The target was a single-stranded DNA-binding protein from Actinomycetota.

Target sequence: MVLSANEHEERAVNIVVLQGKLGRAPEHRELPSGAVVTTLEVTTTRPGSPAETVPVAWHGKPLPAAVALGAPVLVTGRVRRRFFRAGGATQSRTEVVADAVVPAGQRRKLARALAAALEAAGAPAHEEPRRAQRRESSDARWSGPSKS

Starting minibinder: SEEELRRIVRKAMEEQSAQLIADIEKGDGRVEIYDPDEGKFKPIPYDLDTEEAREKLREVLRIMLEIVEEQ

A model of the two together, with the target as the first chain:
């Protein structure tokens, strides 16, 4: 059995940044534990594609009133796939678990959310020469190991 | 190129349509950003090791943060 250390595999990273508009009013649900989970449906638009709705789960303190139907928001978080057994069959749901839900136009909060995501992506809290670690990409492509 | 990446990110954010998905585990690093000019996700190469993928993810996030700070 794998230990309960979720990040036992070093440097695993699951990060989503998503802009869109709420496709419906936030729904609040009380879990059996008494905790409240807020569900958002964030509609994303891509030219040439149908609009897509991404379910987002928010477990933090109540969102401001500006987060309402049709509100443009930026969400940072991670993708979560949940598995349940229902009716004798295994079902799964894919959703984003939000670390931040920020209405458009709130620049300071947007910056804080993105900075937190950057830190979660492995930008160190303290000065490490990681940027000097040869990110070996070259200008021929935006991949490959190189120092920037 | 960093210039091309910055252009893609800026346009996506200006249109309030930025979508960045990174799922990076050992041996498998995927980073994708939506390119509004082409109307599709622009995948980062599949061959990135996890360190390269993390660095690319950090690069995109820094660009997003810089854009927010410019307004």
């Amino acid at each position: 059995m794998v230990l309960s250390a979720n990040e036992h595999e070093e440097r695993a990273v699951n990060i989503v940044v998503l802009q869109g508009k709420l496709g419906r009013a936030p729904e609040h649900r009380e879990l059996p534990s008494g905790a409240v989970v807020t569900t958002l449906e964030v509609t994303t638009t891509r030219p040439g594609s149908p609009a897509e709705t991404v379910p987002v789960a928010w477990h933090g303190k109540p969102l401001p009133a500006a987060v309402a139907l049709g509100a443009p928001v930026l969400v940072t978080g991670r993708v979560r796939r949940r598995f349940f057994r229902a009716g004798g069959a295994t079902q799964s749901r894919t959703e984003v678990v939000a670390d931040a839900v920020v209405p458009a136009g709130q620049r300071r909060k947007l910056a804080r959310a993105l900075a937190a995501a950057l830190e979660a992506a492995g930008a160190p809290a303290h000065e490490e020469p990681r940027r000097a670690q040869r990110r070996e990409s070259s200008d021929a492509r935006w991949s490959g190991p190189s120092k920037s | 190129s960093e210039e091309e990446l910055r252009r893609i990110v800026r346009k996506a954010m200006e249109e309030q349509s930025a979508q960045l998905i990174a799922d990076i585990e050992k041996g498998d690093g995927r980073v994708e950003i939506y390119d509004p000019d082409e109307g599709k996700f622009k995948p980062i190469p599949y061959d990135l090791d996890t360190e390269e993928a993390r660095e690319k993810l950090r690069e995109v996030l820094r660009i997003m943060l810089e854009i927010v700070e410019e307004q």

All structures and binding effects described here were computed rather than measured.

## Mutant 1: K40R

With K40R present, the binder's hold on the target was predicted to loosen greatly, and the starting sequence remained the working design. Neither lysine nor arginine at this third-strand position touched the target consistently. Elsewhere, binder S17 and A18 lost backbone hydrogen bonds to target Q19, and A18 stopped resting against it. The swap kept the positive charge, and the local contacts did not explain its reach.

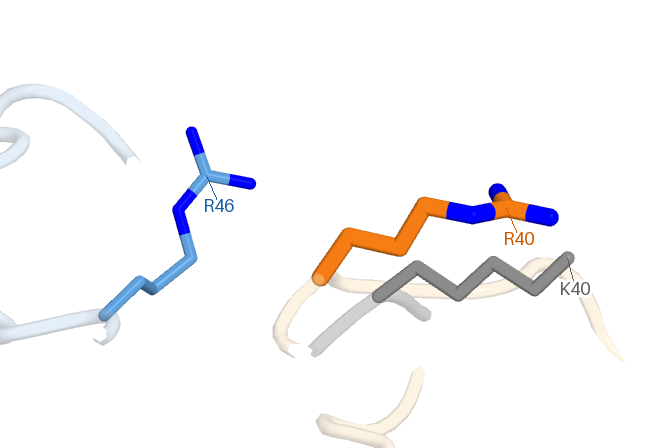
K40R is shown with target R46, with the old side chain in gray, the new one in orange and target residues in blue. Each close-up shows one of several predicted models, with close polar atoms joined by dashes; some don't hold up in repeat predictions, and the text doesn't count them.

## Mutant 2: K56V

The computed verdict on K56V was a large loss, and the swap was dropped. Binder K56, in the second helix, had no regular partner on the target, yet the mutant could not be placed reliably. Valine branches close to the backbone and suits helices less well than lysine, but the contacts offered no evidence for a cause.

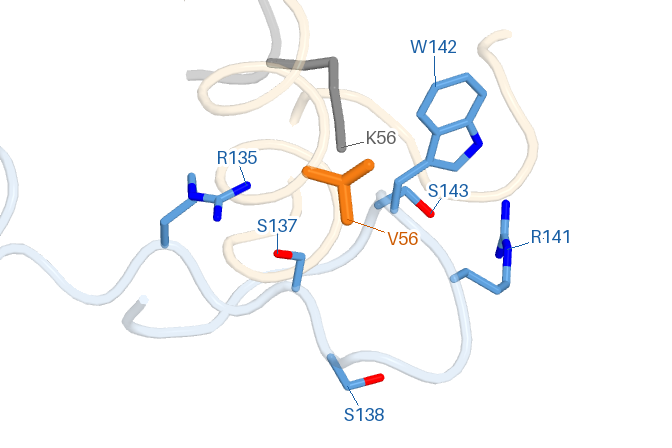
K56V is laid onto the earlier pose, with target residues including R135, R141 and W142.

## Mutant 3: I8Y+L61I

Adding I8Y+L61I was expected to make binding much weaker, so neither swap was kept. Binder I8, in the first helix, had no lasting target contact, whereas L61, in the second, lay against target A117 and L118. No dependable binding arrangement emerged for the mutant. Isoleucine may have fitted that nonpolar helical surface poorly, or tyrosine may have disturbed the binder's own fold.

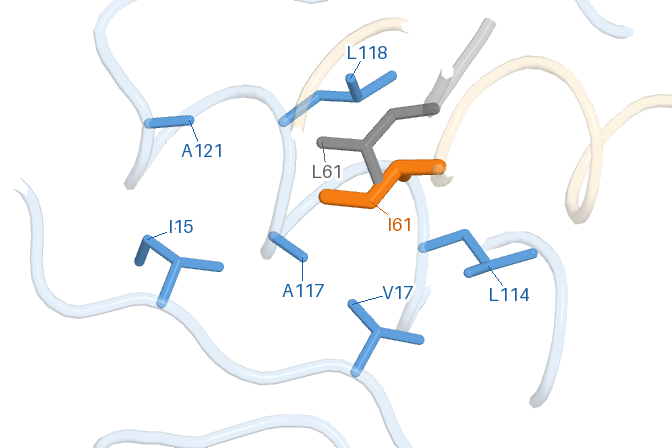
L61I is shown with target I15, V17, L114, A117, L118 and A121.

## Mutant 4: K56Q

Following K56Q, the binder was predicted to bind far less tightly, and the swap was discarded. As with valine, a lysine without a steady target contact was replaced and the placement became uncertain. Glutamine is polar and comfortable in helices, so branching could not account for both results. Both swaps removed a positive charge, which may have mattered to the binder's fold or to longer-range attraction.

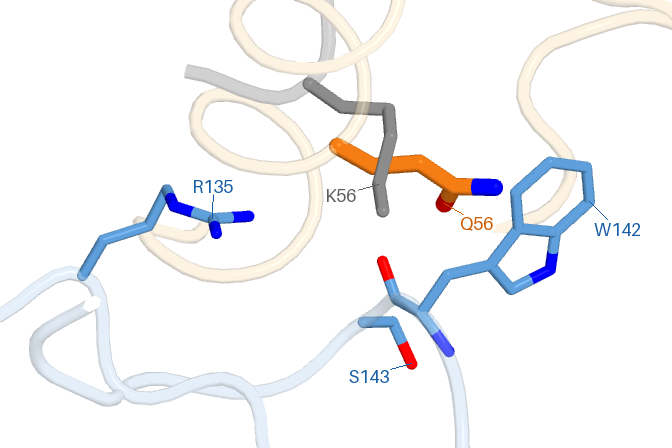
K56Q is laid onto the earlier pose, with target R135, W142 and S143.

## Mutant 5: I24S+Q71E

The modelled interaction suffered with I24S+Q71E, and the working design stood. Binder I24, in the first strand, had paired its backbone with target V13 and laid its side chain against that residue. Serine kept the pairing but traded the nonpolar contact for a hydrogen bond to the V13 backbone. At the binder's C-terminus, E71 leaned on target R107 as glutamine had, while binder R54 lost touch with target R11. Uncovering V13 was a plausible cost, although the swaps were not separated.

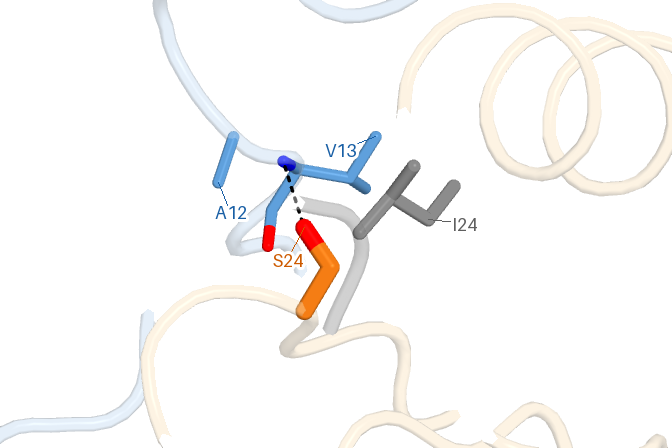
I24S is shown with target A12 and V13.

## Mutant 6: A22R+L57M

With A22R+L57M in place, the predicted hold loosened sharply, and both swaps were set aside. Binder A22 had shared backbone hydrogen bonds with target I15, and binder L57 had nestled against I15 and A121 from the second helix. The mutant had no trustworthy placement. Both swaps fell where the binder's strand and helix converged on I15, a nonpolar spot where a long, charged arginine may have been especially hard to house.

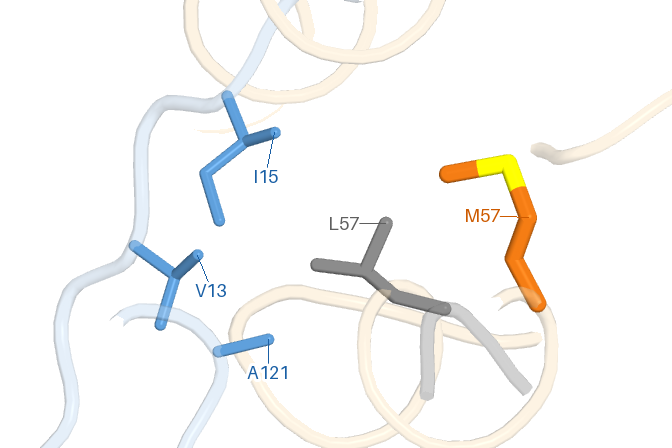
L57M is laid onto the earlier pose, with target V13, I15 and A121.

## Mutant 7: F41R

The computed verdict on F41R was a gain, and this mutant became the working design. The binder's third-strand phenylalanine had only grazed target R46. Arginine instead formed a salt bridge with target E52. A long, charged side chain probably made better use of this polar region than a ring that found little to cover.

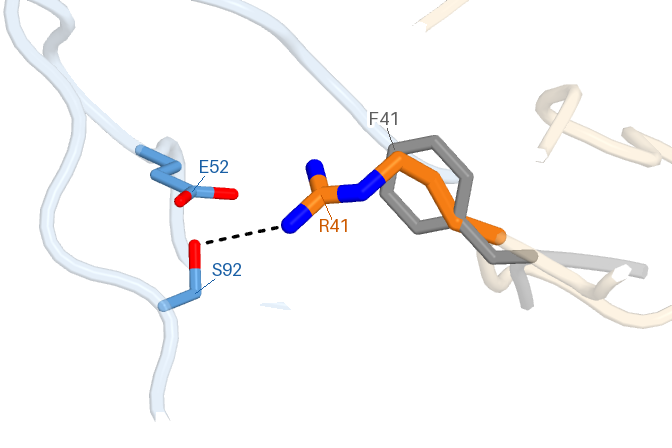
F41R is shown with target E52 and S92, with the old binder laid onto the new pose.

## Mutant 8: Q16N+I44L

Adding Q16N+I44L was expected to make binding tighter, and both swaps joined F41R in the working design. Binder Q16, in the loop before the first strand, had brushed target Q19, G20, P72 and A104. The shorter asparagine made a hydrogen bond to the G20 backbone. In another loop, binder I44 had lacked a regular partner, but leucine settled against target W142, whose broad ring suits a nonpolar neighbor.

The binder also shifted, and its R58 moved its hydrogen bond from the backbone of target A121 to that of G122, while losing close packing with both. Either swap, or the two together, could have produced the gain.

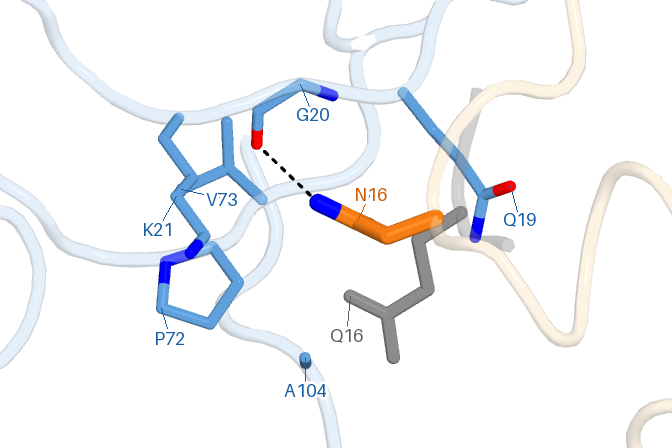
Q16N is shown with target Q19, G20, K21, P72, V73 and A104.

## Mutant 9: L20Y

Following L20Y, the binder was predicted to hold the target far less tightly, and the swap was rejected. Binder L20 had joined target V17 through both backbone hydrogen bonds and side-chain contact, in the middle of the paired strands. With tyrosine, the complex could not be modelled with confidence. A rigid ring with a polar tip probably did not fit the space that leucine had filled.

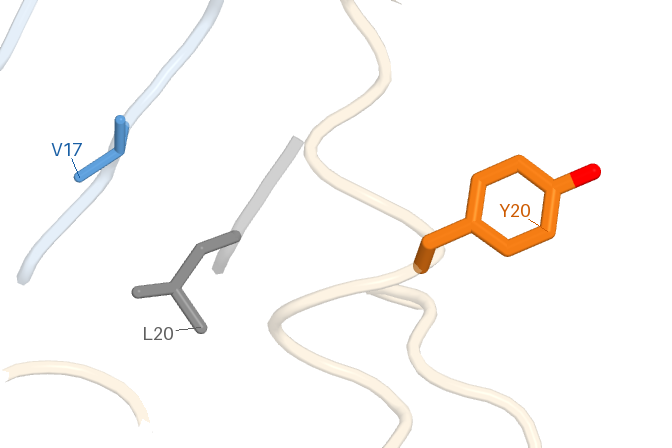
L20Y is laid onto the earlier pose, with target V17.

## Mutant 10: A22F

The predicted interaction suffered badly with A22F, and alanine stayed. Phenylalanine reached target V13, but the backbone pairing of position 22 with target I15 disappeared, as did that of binder I24 with V13. The binder shifted, and its P45 left target W142. Renewed contacts from binder Q19 to target T44 and from binder R58 to target A121 did not compensate. The ring seemed to pry the strands apart, which, like the earlier arginine mutant, suggested little room at this position.

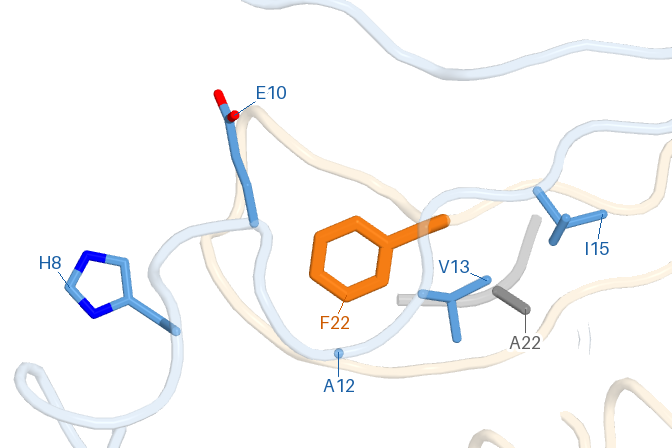
A22F is shown with target H8, E10, A12, V13 and I15.

## Mutant 11: L20P+E52A

With L20P+E52A present, the hold was expected to loosen drastically, and neither swap was retained. No reliable placement was found. Binder E52, in the second helix, had only skimmed target S137, whereas binder L20 had been central to the pairing with target V17. Proline lacks the backbone NH needed for such pairing and distorts strands, making it the likelier cause, though it was not tried alone.

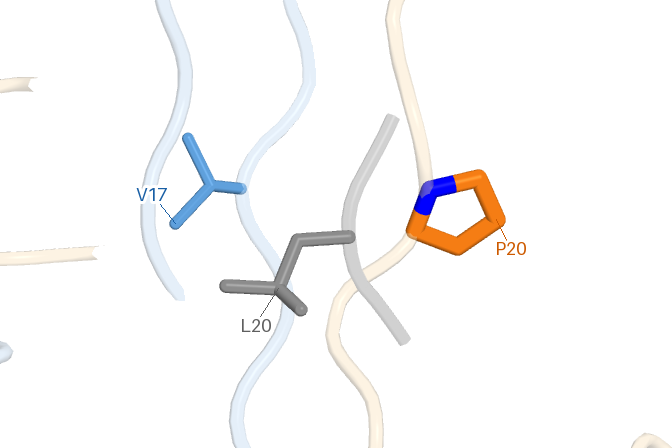
L20P is shown with target V17.

## Mutant 12: D49E+E69I

The computed verdict on D49E+E69I was a loss, leaving the working design unchanged. Neither acid at binder loop position 49 engaged the target, and isoleucine at the end of the second helix touched target R107 and A111 as lightly as glutamate had. The binder shifted, gaining hydrogen bonds from Q19 to target T44 and from R58 to target A121, while its P45 left target W142. The swapped residues' own contacts did not explain the result.

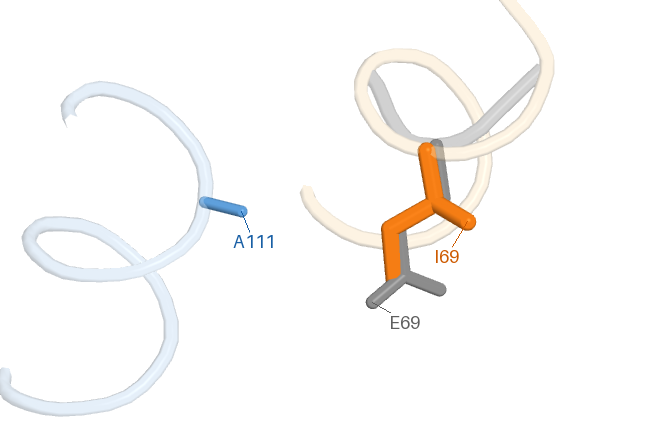
E69I is shown with target A111, with the old binder laid onto the new pose.

## Mutant 13: G27E+Y34I

Adding G27E+Y34I was predicted to weaken binding greatly, and the pair was abandoned. Binder loop position 27 stayed clear of the target, and isoleucine in the second strand met target R46 as tyrosine had. The binder moved, however. Its N16 exchanged the target G20 backbone for Q19, its S17 bonded to the backbones of target Q19 and T45, and its A18 lost contacts with Q19. Losing either a flexible glycine or a ring well suited to arginine might have prompted this rearrangement.

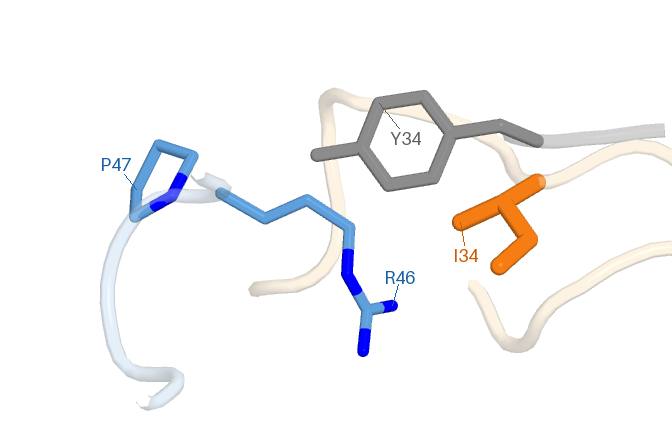
Y34I is shown with target R46 and P47.

## Mutant 14: L44F

Following L44F, the binder was expected to bind about as tightly as the working design, which kept its leucine. Phenylalanine lay against target W142 just as leucine had, and binder K42 also came into contact with that tryptophan. The site apparently accepted either an aliphatic or an aromatic partner, without rewarding the extra bulk.

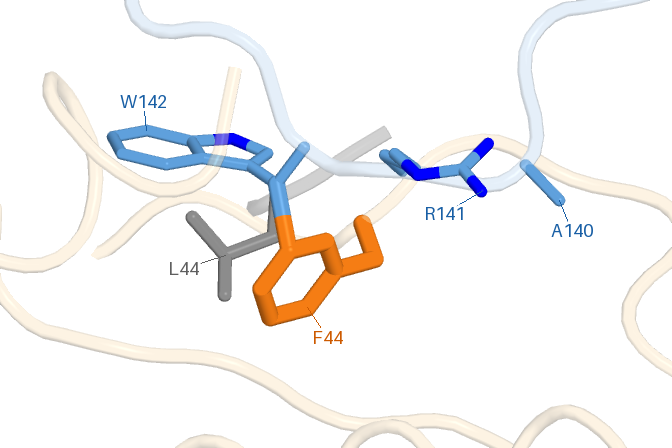
L44F is shown with target A140, R141 and W142.

## Mutant 15: E51N

The modelled interaction was essentially unaffected by E51N, and the swap was not carried forward. Neither glutamate nor asparagine, near the start of the binder's second helix, made lasting contact with the target. The binder shifted, but this negative charge appeared dispensable.

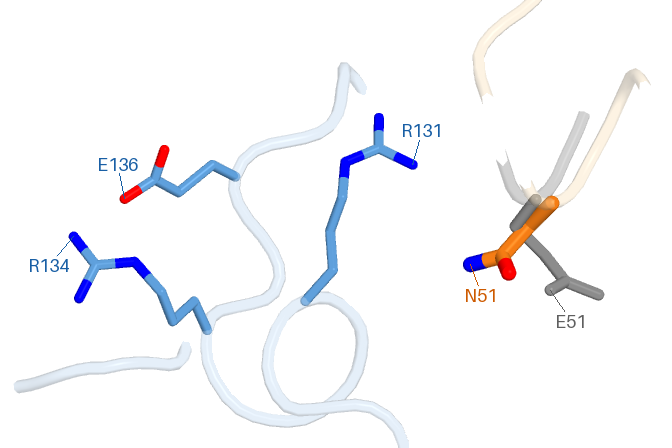
E51N is shown with target R131, R134 and E136.

## Mutant 16: R54K+L57F

With R54K+L57F in place, the predicted hold loosened, and the working design stood. Lysine preserved binder R54's hydrogen bond to the target R11 backbone and added packing with R11 and V13. Phenylalanine kept binder L57's contacts with target I15 and A121 and extended to V13. Yet the binder shifted: its L20 lost side-chain contact with target V17, its P45 left W142, and its R58 bonded to A121 instead of G122. The local additions may have come at the expense of the wider fit.

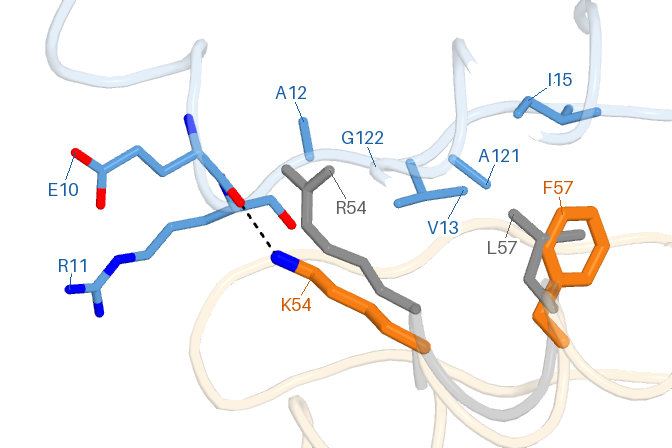
R54K+L57F is shown with target residues including R11, V13, I15 and A121.

## Mutant 17: D23E+L61F

The computed verdict on D23E+L61F was a loss, and both swaps were dropped. Either acid at position 23, in the binder's first strand, merely grazed target V13. Binder L61 had touched target A117 and L118, while phenylalanine also reached I15, V17, L114 and A121. Binder Q71 gained a backbone hydrogen bond to target R107. The ring may have crowded the groove between the target's strand and helix, but the broader contacts did not themselves explain the loss, and D23E could have contributed.

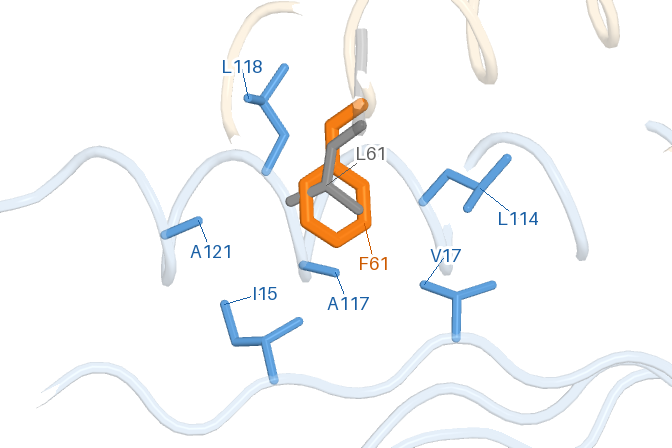
L61F is shown with target I15, V17, L114, A117, L118 and A121.

## Mutant 18: L57F+Q71R

Adding L57F+Q71R was expected to make binding much weaker, and neither swap was adopted. Binder F57 met target I15 and A121 as leucine had, and R71, like glutamine, only brushed target R107. Again binder L20 lost its side-chain contact with target V17, and binder R58 switched from G122 to A121. These changes recurred in both L57F mutants, suggesting that the ring disturbed the neighboring packing. A positive charge near R107 may have added to the cost.

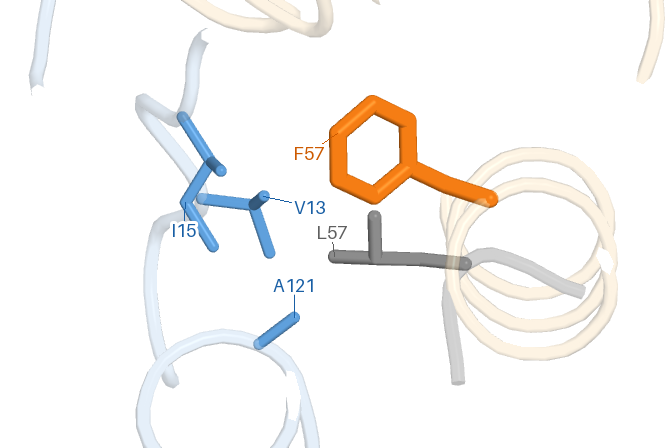
L57F is shown with target V13, I15 and A121.

## Mutant 19: E4V+L44Q

Following E4V+L44Q, the binder was predicted to bind less tightly, and the working design was retained. Position 4, in the binder's first helix, had no steady partner before or after. Glutamine at 44 gave up leucine's contact with target W142, and the binder shifted. Together with the tolerated phenylalanine, this suggested a preference for a nonpolar side chain there, although an effect of E4V could not be excluded.

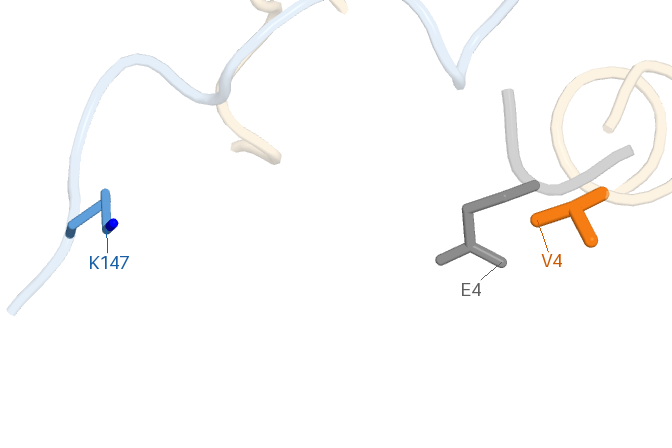
E4V is shown with target K147.

## What the target favored

The best design carried Q16N+F41R+I44L and was predicted to bind better than the starting sequence, with a confidently modelled interface.

Final sequence: SEEELRRIVRKAMEENSAQLIADIEKGDGRVEIYDPDEGKRKPLPYDLDTEEAREKLREVLRIMLEIVEEQ

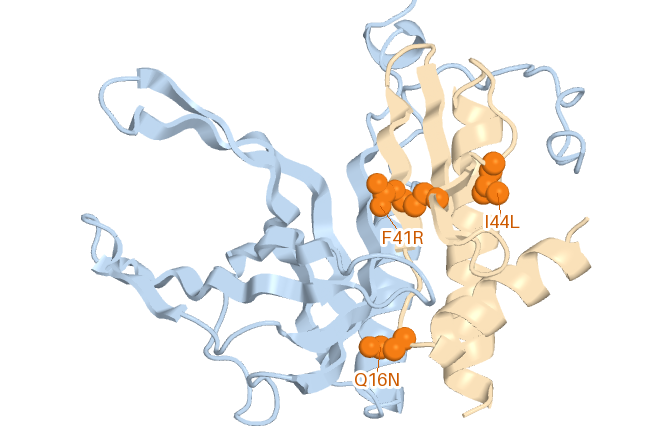
The final complex is shown with the target in pale blue, the binder in pale orange and the side chains that differ from the start as orange spheres.

The predictions favored a binder strand paired with the target's own, with binder A18, L20, A22 and I24 bonded to the backbones of target Q19, V17, I15 and V13. They preferred leucine at 20, a small residue at 22 and probably a nonpolar one at 24. Alongside, binder L57, L61, M64, L65 and V68 covered target I15, V17 and the helix from R107 to A121. Medium-sized nonpolar side chains suited this face, and the leucines at 57 and 61 fared better than every mutant that replaced them, always in company with another swap.

At the rim, the predictions favored polar side chains able to reach the target backbone: binder N16 to G20, R54 to R11 and R58 to G122. Binder T50 bonded to target E10, and binder Y34 lay against target R46. Arginine was preferred to phenylalanine at binder position 41, although in the final model it sat near the like-charged R46 without its earlier salt bridge to target E52, leaving the reason uncertain. Target W142 accepted leucine or phenylalanine at binder position 44, with binder P45 and K56 also resting against it.

The predictions argued against bulk or proline at binder positions 20 and 22, probably against rings at 57 and 61, and against replacing K40 or K56, even though neither had a steady contact at the start. Above all, they disfavored added contacts that came at the cost of the strand pairing or the nonpolar packing beside it.